# Designing a nanobody against an FBA_2 domain protein

The surface this nanobody covers is a patch of loops and strands, with a little helix, where aromatic and aliphatic side chains lie among charged ones, mostly acidic. It belongs to an FBA_2 domain-containing protein from Caenorhabditis tropicalis.

Target sequence: MEKVTIYASTLDRHEIDYDFIKNFKVLVIEGVTELTIPIIQNLQNQIVHFQLYLNDFLQNPDFIVLIKNWVAKSKPIGSCFTFLCFEDESGLITILNRVRDQIEGAVAGDKCVNIPMSNSTVLKVSYEECTEIKSLIKMTVVPL

Starting nanobody: EVQLVESGGGLVQAGGSLRLSCVASGITISKYLLAWYRQPPGNERDWVATIFGDRTRYADSVKGRFTVSRDNAKNTLYLQMNSLEPEDTATYYCWDDRFDIWGQGTLVTVSS

Folding the sequences together gives this model.
Amino acid sequence: MEKVTIYASTLDRHEIDYDFIKNFKVLVIEGVTELTIPIIQNLQNQIVHFQLYLNDFLQNPDFIVLIKNWVAKSKPIGSCFTFLCFEDESGLITILNRVRDQIEGAVAGDKCVNIPMSNSTVLKVSYEECTEIKSLIKMTVVPL
Amino acid sequence: EVQLVESGGGLVQAGGSLRLSCVASGITISKYLLAWYRQPPGNERDWVATIFGDRTRYADSVKGRFTVSRDNAKNTLYLQMNSLEPEDTATYYCWDDRFDIWGQGTLVTVSS
Repeated sequence: MEKVTIYASTLDRHEIDYDFIKNFKVLVIEGVTELTIPIIQNLQNQIVHFQLYLNDFLQNPDFIVLIKNWVAKSKPIGSCFTFLCFEDESGLITILNRVRDQIEGAVAGDKCVNIPMSNSTVLKVSYEECTEIKSLIKMTVVPL
Repeated sequence: EVQLVESGGGLVQAGGSLRLSCVASGITISKYLLAWYRQPPGNERDWVATIFGDRTRYADSVKGRFTVSRDNAKNTLYLQMNSLEPEDTATYYCWDDRFDIWGQGTLVTVSS
């Protein structure tokens, strides 16, 4: 498996070499500065782990746009983005409720929202509490 | 080298107040998630409070009594502890999420 880890503070959207980073199956983005919304939406890697706190993005309408784009593109099974966030469970539920309310056909589950894609696949948007202080929001394409 | 050094612990009467300090070197604390933990005698470390940017969170047992803050000019994290109870007796540690660095701890003893 080909994987690369990069620091967000070294990325400038004007200087991003998307051709370089897209060659990796797994991209891990670390750092202490926010990524801009256009960068997140243009990442083409199968698996991306955002190891920085993206609370503002997760609460932004552009998170809904990202989800809609995945459905429209019929992203393949195994596609996975994970977003680190600093929220308690009520905040995580609020994020997921927004996904449920704004995505046609979305169905609530246990700590998740399932969005039908083409044919035999589902986009699962879920949360996971990792520690007392950090949580994940995960977008994963899985079989029905 | 990243280093966190706690200070300000001591003996205090129940109902009293104490402010702990954690001086950081090797990092700029305004850019990182920082937390306070405490370890009561004979027990595991428990999460107390976290600060990241403008966001703070507190364990239920300390909400309304403890306040986490920082002074970016001094590169220092603070824990203001009010209305102290004997159950708050512990060694208090600051912790940095990015590098998983702990301080040496500072002992707080609350007598009845």

Numbering runs sequentially along each chain and follows no antibody scheme. At the start, binder L33, T50 and F52 gather around target F86, and binder W47 and W95 lean on target I133. Binder R55, D97 and R98 supply salt bridges.

Every structure here is predicted, and every verdict on binding is computed from those structures, not measured. Each round makes replacements in the parent, the best nanobody so far, and is judged against it.

## 1. What do L33→Y, D97→E and R98→M do together?

Predicted affinity decreases, and the parent stays. In CDR1, L33 lies against target Y53, F86 and I133. In CDR3, D97 hydrogen-bonds to target Y53 and pairs with K134, while R98 meets target Y7 and E30. The variant cannot be placed reliably on the target. Tyrosine may crowd leucine's niche, but the three effects cannot be separated.

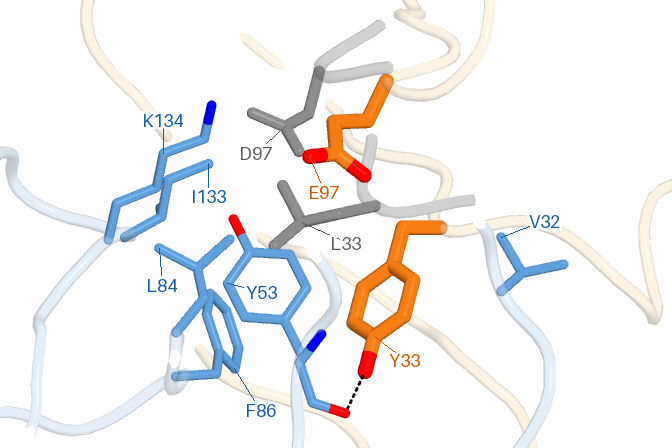
L33→Y and D97→E near target Y53, F86, I133 and K134, with old side chains gray, new ones orange and target residues blue. Only one of the repeated predictions is pictured each time, with dashes for its possible hydrogen bonds; some don't hold up in repeat predictions, and the text doesn't count them.

## 2. How does R98→Y fare?

Predicted binding is improved, and this becomes the parent. Arginine rested on target Y7 and formed a salt bridge with E30; tyrosine instead lies against target G31 and V32. A flat ring covering this small nonpolar patch seems worth more than the ion pair it displaces.

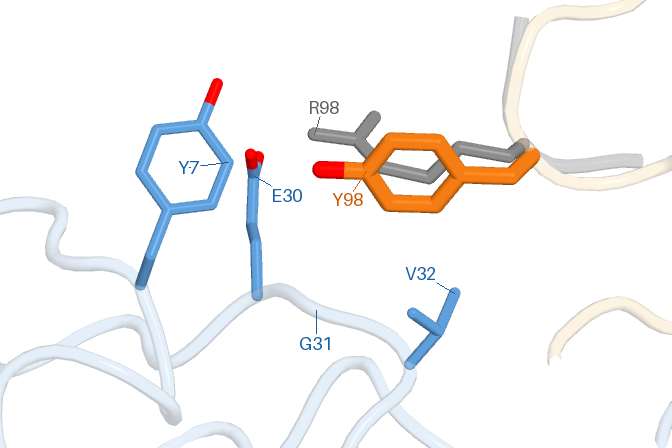
R98→Y with target Y7, E30, G31 and V32.

## 3. What about Y32→L, A35→Y and F52→W?

Predicted affinity falls sharply, so none is kept. In CDR1, Y32 covers target V32 and A35 only grazes target I133; in CDR2, F52 sits against target Y53 and F86. Two of these side chains grow and might clash, but no dependable complex emerges to show it.

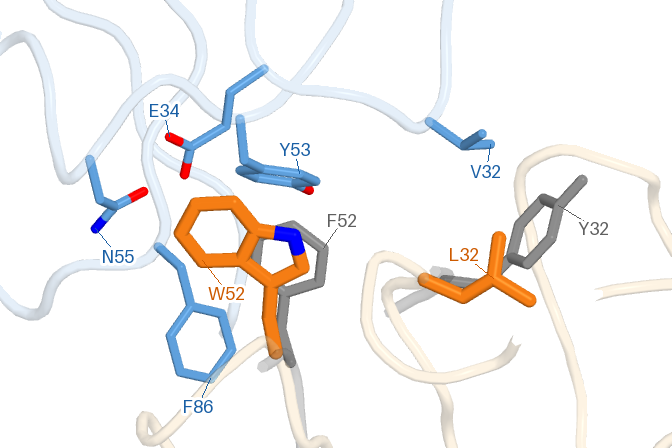
F52→W and Y32→L with target V32, Y53 and F86.

## 4. What follows from R55→P and R57→Y?

A large predicted loss follows, and both are dropped. These CDR2 arginines each touch target F86. R55 also meets target N55, hydrogen-bonds to Q59 and pairs with E87, while R57 reaches target D88 and bonds to the backbone of E132. The variant's placement is uncertain. Removing two positive charges beside acidic residues could be costly, as could proline's constraint on the loop.

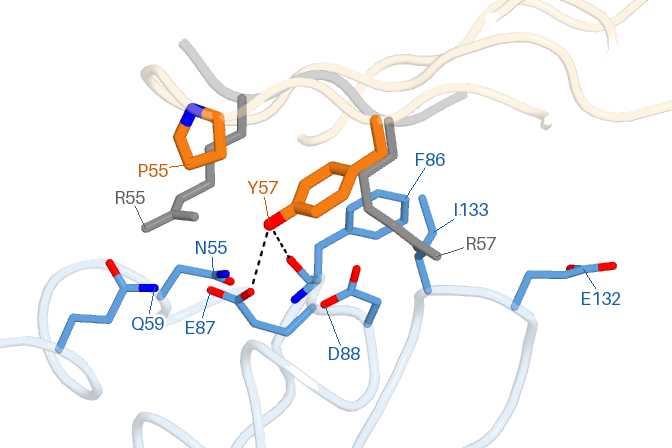
R57→Y and R55→P with target F86, E87, D88 and E132.

## 5. What does R57→I do alone?

It is expected to hurt badly, and the parent stands. Isoleucine cannot reproduce arginine's side-chain hydrogen bond to the backbone of target E132, and its branched shape may fit poorly by target F86 and D88 in this parent. Both ideas are tentative, since the model finds no trustworthy arrangement.

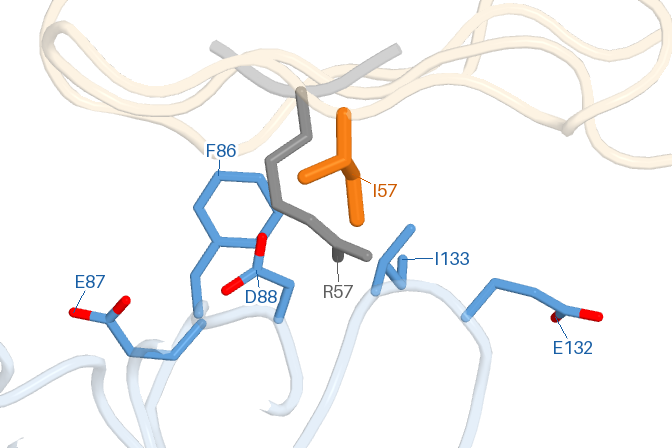
R57→I with target F86, D88 and E132.

## 6. How do W95→Y and D97→Y compare with the parent?

Predicted binding is reduced, and neither is retained. W95 lies on target I133, and D97 engages target Y53 and K134. Tyrosine offers less surface than tryptophan and lacks aspartate's charge. Either could matter, though the new contacts remain unresolved.

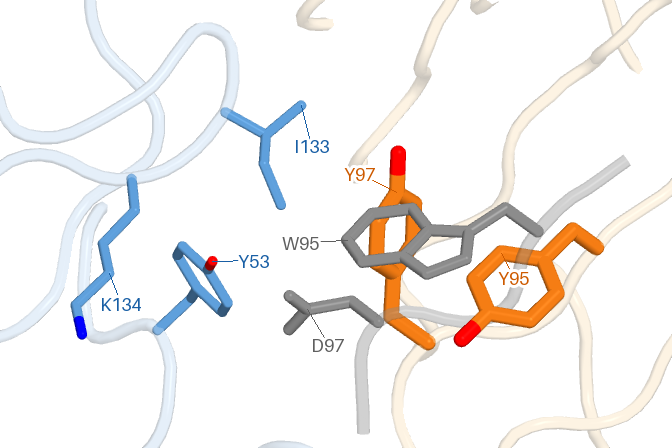
D97→Y and W95→Y with target Y53, I133 and K134.

## 7. What comes of K31→Y, F52→M and R57→Y?

Predicted affinity drops steeply, leaving the parent in place. K31, in CDR1, only brushes target V32, whereas F52 and R57 both bear on target F86. Disturbing two neighbors of that ring may be too much, but without a credible docked structure no single replacement can be blamed.

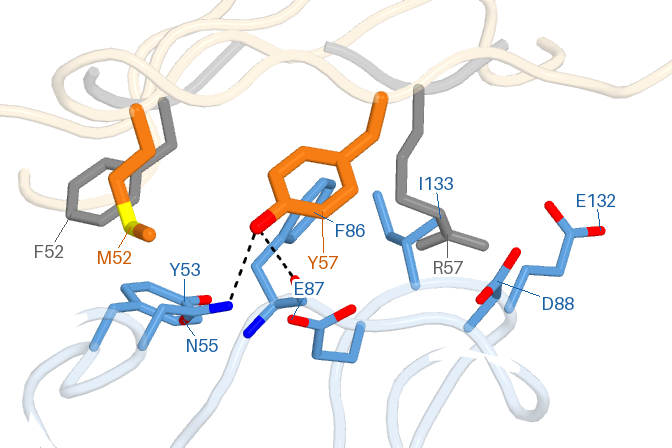
R57→Y and F52→M with target Y53, F86, D88 and E132.

## 8. What happens with I29→L, T50→G and R57→I?

There is a large predicted gain, and all three enter the parent. Position 29, in CDR1, has no lasting target contact before or after. In CDR2, T50 pressed on target F86, which glycine hardly reaches. I57 gives up the hydrogen bond to target E132 and lies along F86, E87 and D88. Binder R55 gains a salt bridge with target D88 while leaving N55 and Q59, and binder Y37 loses touch with target I133.

Why does the replacement from round 5 fare so differently here? Its companions evidently matter. Perhaps glycine makes room for CDR2 to settle differently around target F86, although a contribution from L29 cannot be excluded.

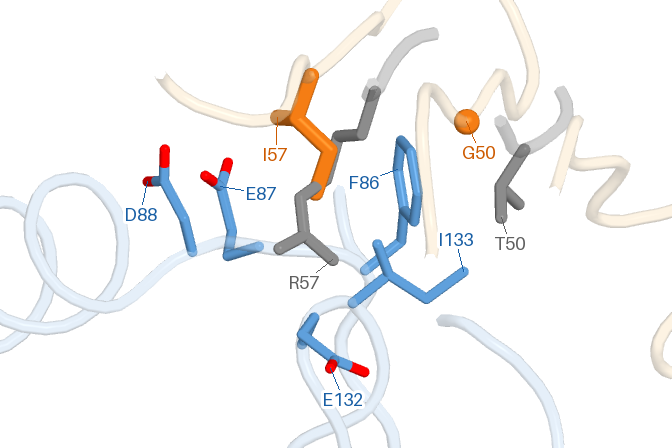
R57→I and T50→G with target F86, E87 and D88.

## 9. Does F52→L make a difference?

Predicted binding is essentially unchanged, so the parent keeps F52. Leucine touches target Y53 and F86 just as phenylalanine does, although binder R55 loses its bridge to target D88. This site appears to need hydrophobic bulk more than an aromatic ring.

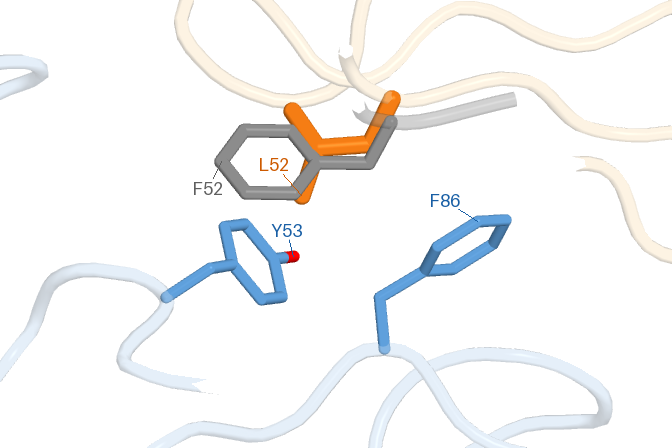
F52→L with target Y53 and F86.

## 10. What about G50→E, F52→L and I57→L?

Predicted affinity decreases greatly, and the set is discarded. All three positions border target F86, and the variant has no convincing binding mode. Because L52 alone is tolerated, suspicion falls on the other two. Glutamate would put bulk and charge beside a nonpolar ring, while leucine changes the branching at 57.

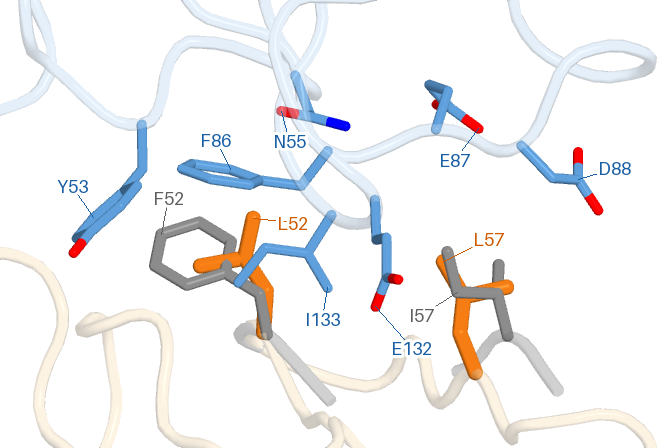
I57→L and F52→L with target Y53, F86, E87 and D88.

## 11. Where do G50→S and F52→N lead?

They lead to a large predicted loss and are not kept. Serine makes fuller contact with target F86 than glycine, and binder W95 gains contact with target I133. However, N52 holds only target F86, losing Y53, and binder R55 and I57 both let go of target D88. A small polar amide is probably a poor partner for two aromatic rings, though serine may share the blame.

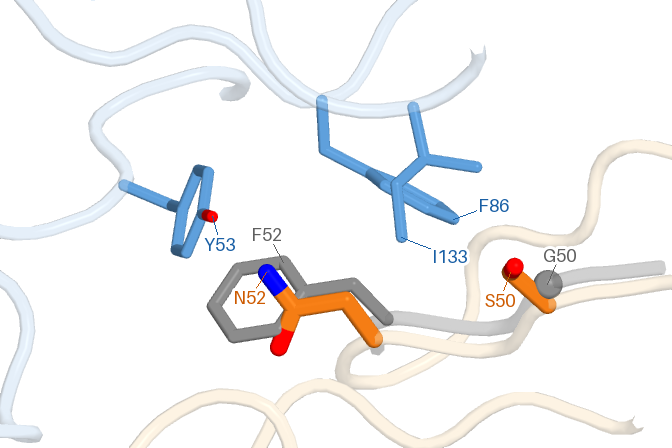
F52→N and G50→S with target Y53 and F86.

## 12. What is the effect of K31→V, F52→A and T56→M?

Predicted binding is strongly reduced, and the parent remains. Position 31 still meets target V32, and CDR2 position 56 still only skims target F86. A52 keeps F86 but no longer reaches target Y53. Binder D97 shifts its packing from target Y53 to K134, Y98 leaves target V32, and R55 loses its bridge to target D88. A gap left by alanine could plausibly loosen the interface, but this round does not isolate it.

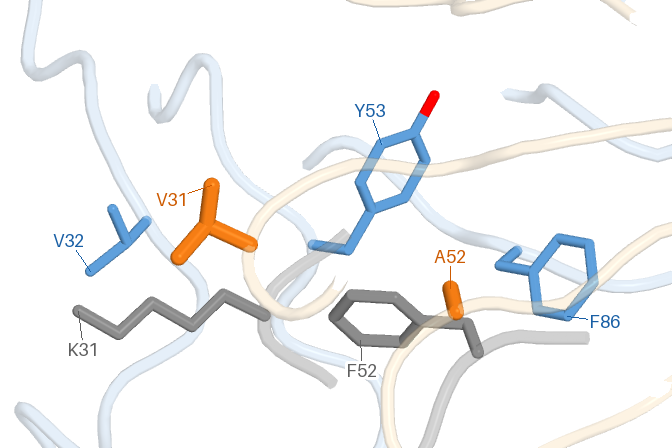
F52→A and K31→V with target V32, Y53 and F86.

## 13. How does K31→M fare?

Predicted affinity falls, so lysine stays. Both side chains rest on target V32. The bridge from binder R55 to target D88 disappears, but it also does so in round 9 without penalty, so the contacts leave this result unexplained. Lysine's charge might suit the generally acidic surface.

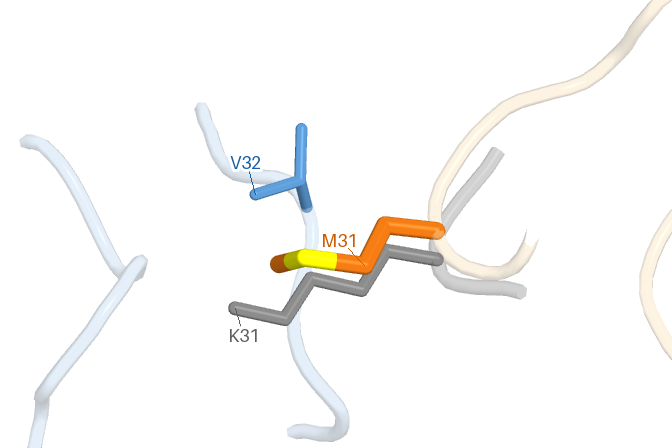
K31→M with target V32.

## 14. What do F52→L and G53→K do together?

Predicted affinity increases, and both pass into the parent. L52 preserves the contacts with target Y53 and F86. Next to it in CDR2, glycine had no stable partner, whereas K53 forms salt bridges with target E34 and D56. Since F52→L alone is neutral in this same parent, the gain most likely comes from lysine reaching those acids.

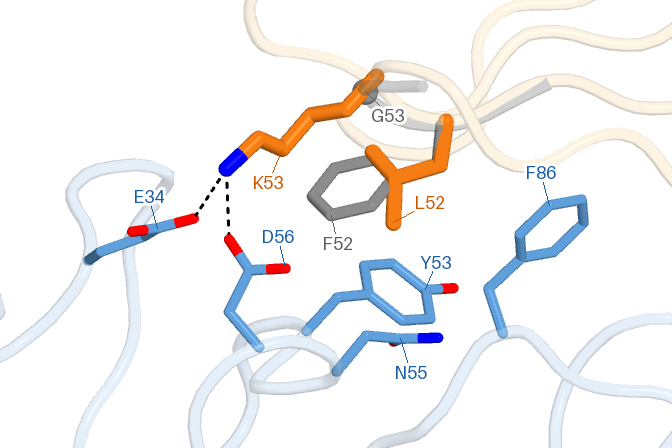
F52→L and G53→K with target E34, Y53, D56 and F86.

## 15. What about L52→T?

The predicted loss is large, and leucine is retained. L52 spans target Y53 and F86, while the threonine variant cannot be positioned with confidence. Threonine is shorter and more polar, so this single replacement supports the inference that the two rings need a sizable hydrophobic partner.

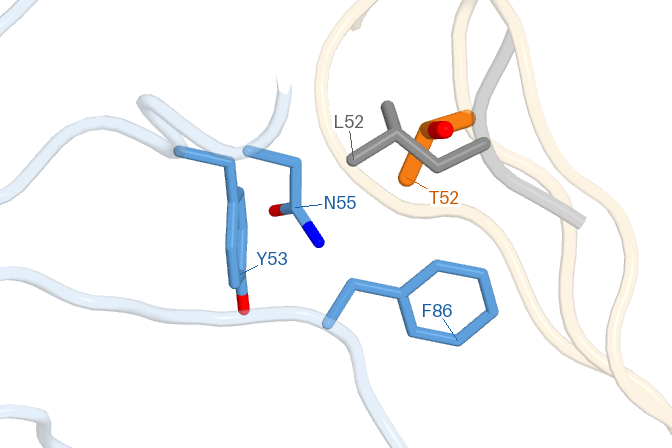
L52→T with target Y53 and F86.

## 16. What comes of G50→Q, R55→N and I57→R?

They are expected to hurt severely, and none is adopted. In the parent, G50 leaves space by target F86, R55 pairs with target E87 and D88, and I57 lies along all three. Filling that space and removing those salt bridges could each do harm, and arginine at 57 does not rescue the set. The modelled complex is too uncertain to say more.

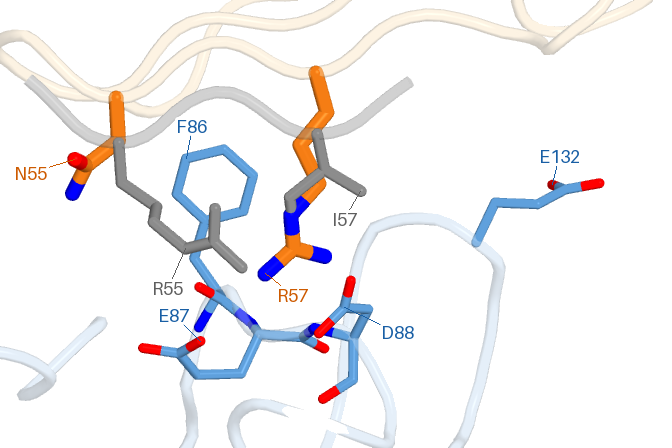
I57→R and R55→N with target F86, E87 and D88.

## 17. What happens with I57→L, D97→L and Y98→W?

Predicted affinity falls a long way, and the parent holds. The nanobody shifts on the target, though L57 retains contact with target F86, E87 and D88. L97 still touches target Y53 but loses the hydrogen bond to it and the salt bridge with K134. W98 keeps target V32 and loses G31. The missing polar bonds are a plausible cause, but any of the three replacements may contribute.

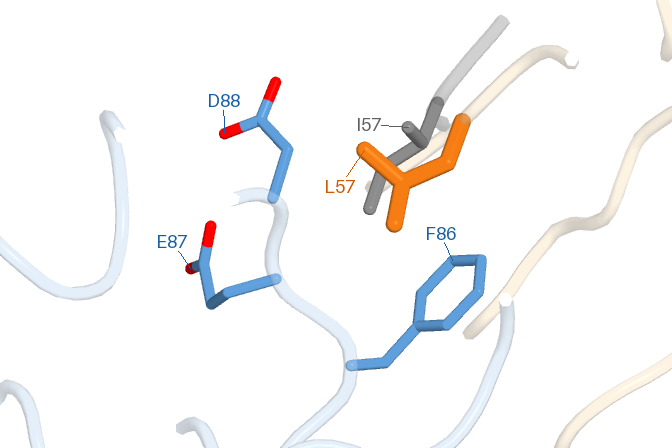
I57→L with target F86, E87 and D88.

## What does this target want from a binder?

The best design is the parent from round 14, carrying I29→L, T50→G, F52→L, G53→K, R57→I and R98→Y. Its modelled interface is confident, and its predicted binding is far better than at the start.

Final nanobody: EVQLVESGGGLVQAGGSLRLSCVASGITLSKYLLAWYRQPPGNERDWVAGILKDRTIYADSVKGRFTVSRDNAKNTLYLQMNSLEPEDTATYYCWDDYFDIWGQGTLVTVSS

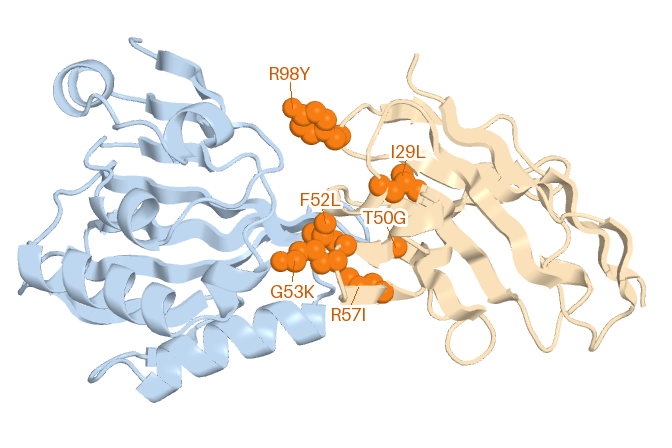
The whole final complex, with the target pale blue, the binder pale orange and side chains that differ from the start as orange spheres.

The predictions favor a hydrophobic center on target Y53, F86 and I133, covered by binder L33, framework W47 and leucine or phenylalanine at 52. They favor isoleucine at 57 in the company of G50 and L29, but not alone. Target V32 is covered by binder K31, Y32 and Y98, with tyrosine preferred to arginine at 98.

Around this center, they favor matched charges: binder K53 for target E34 and D56, binder R55 for target E87 and D88, and binder D97 for target K134 and the hydroxyl of Y53.

They argue against small or polar side chains at 52 and methionine at 31. With less certainty, because these replacements came only in combinations, they also discourage enlarging G50 or removing the charges at 55 and 97.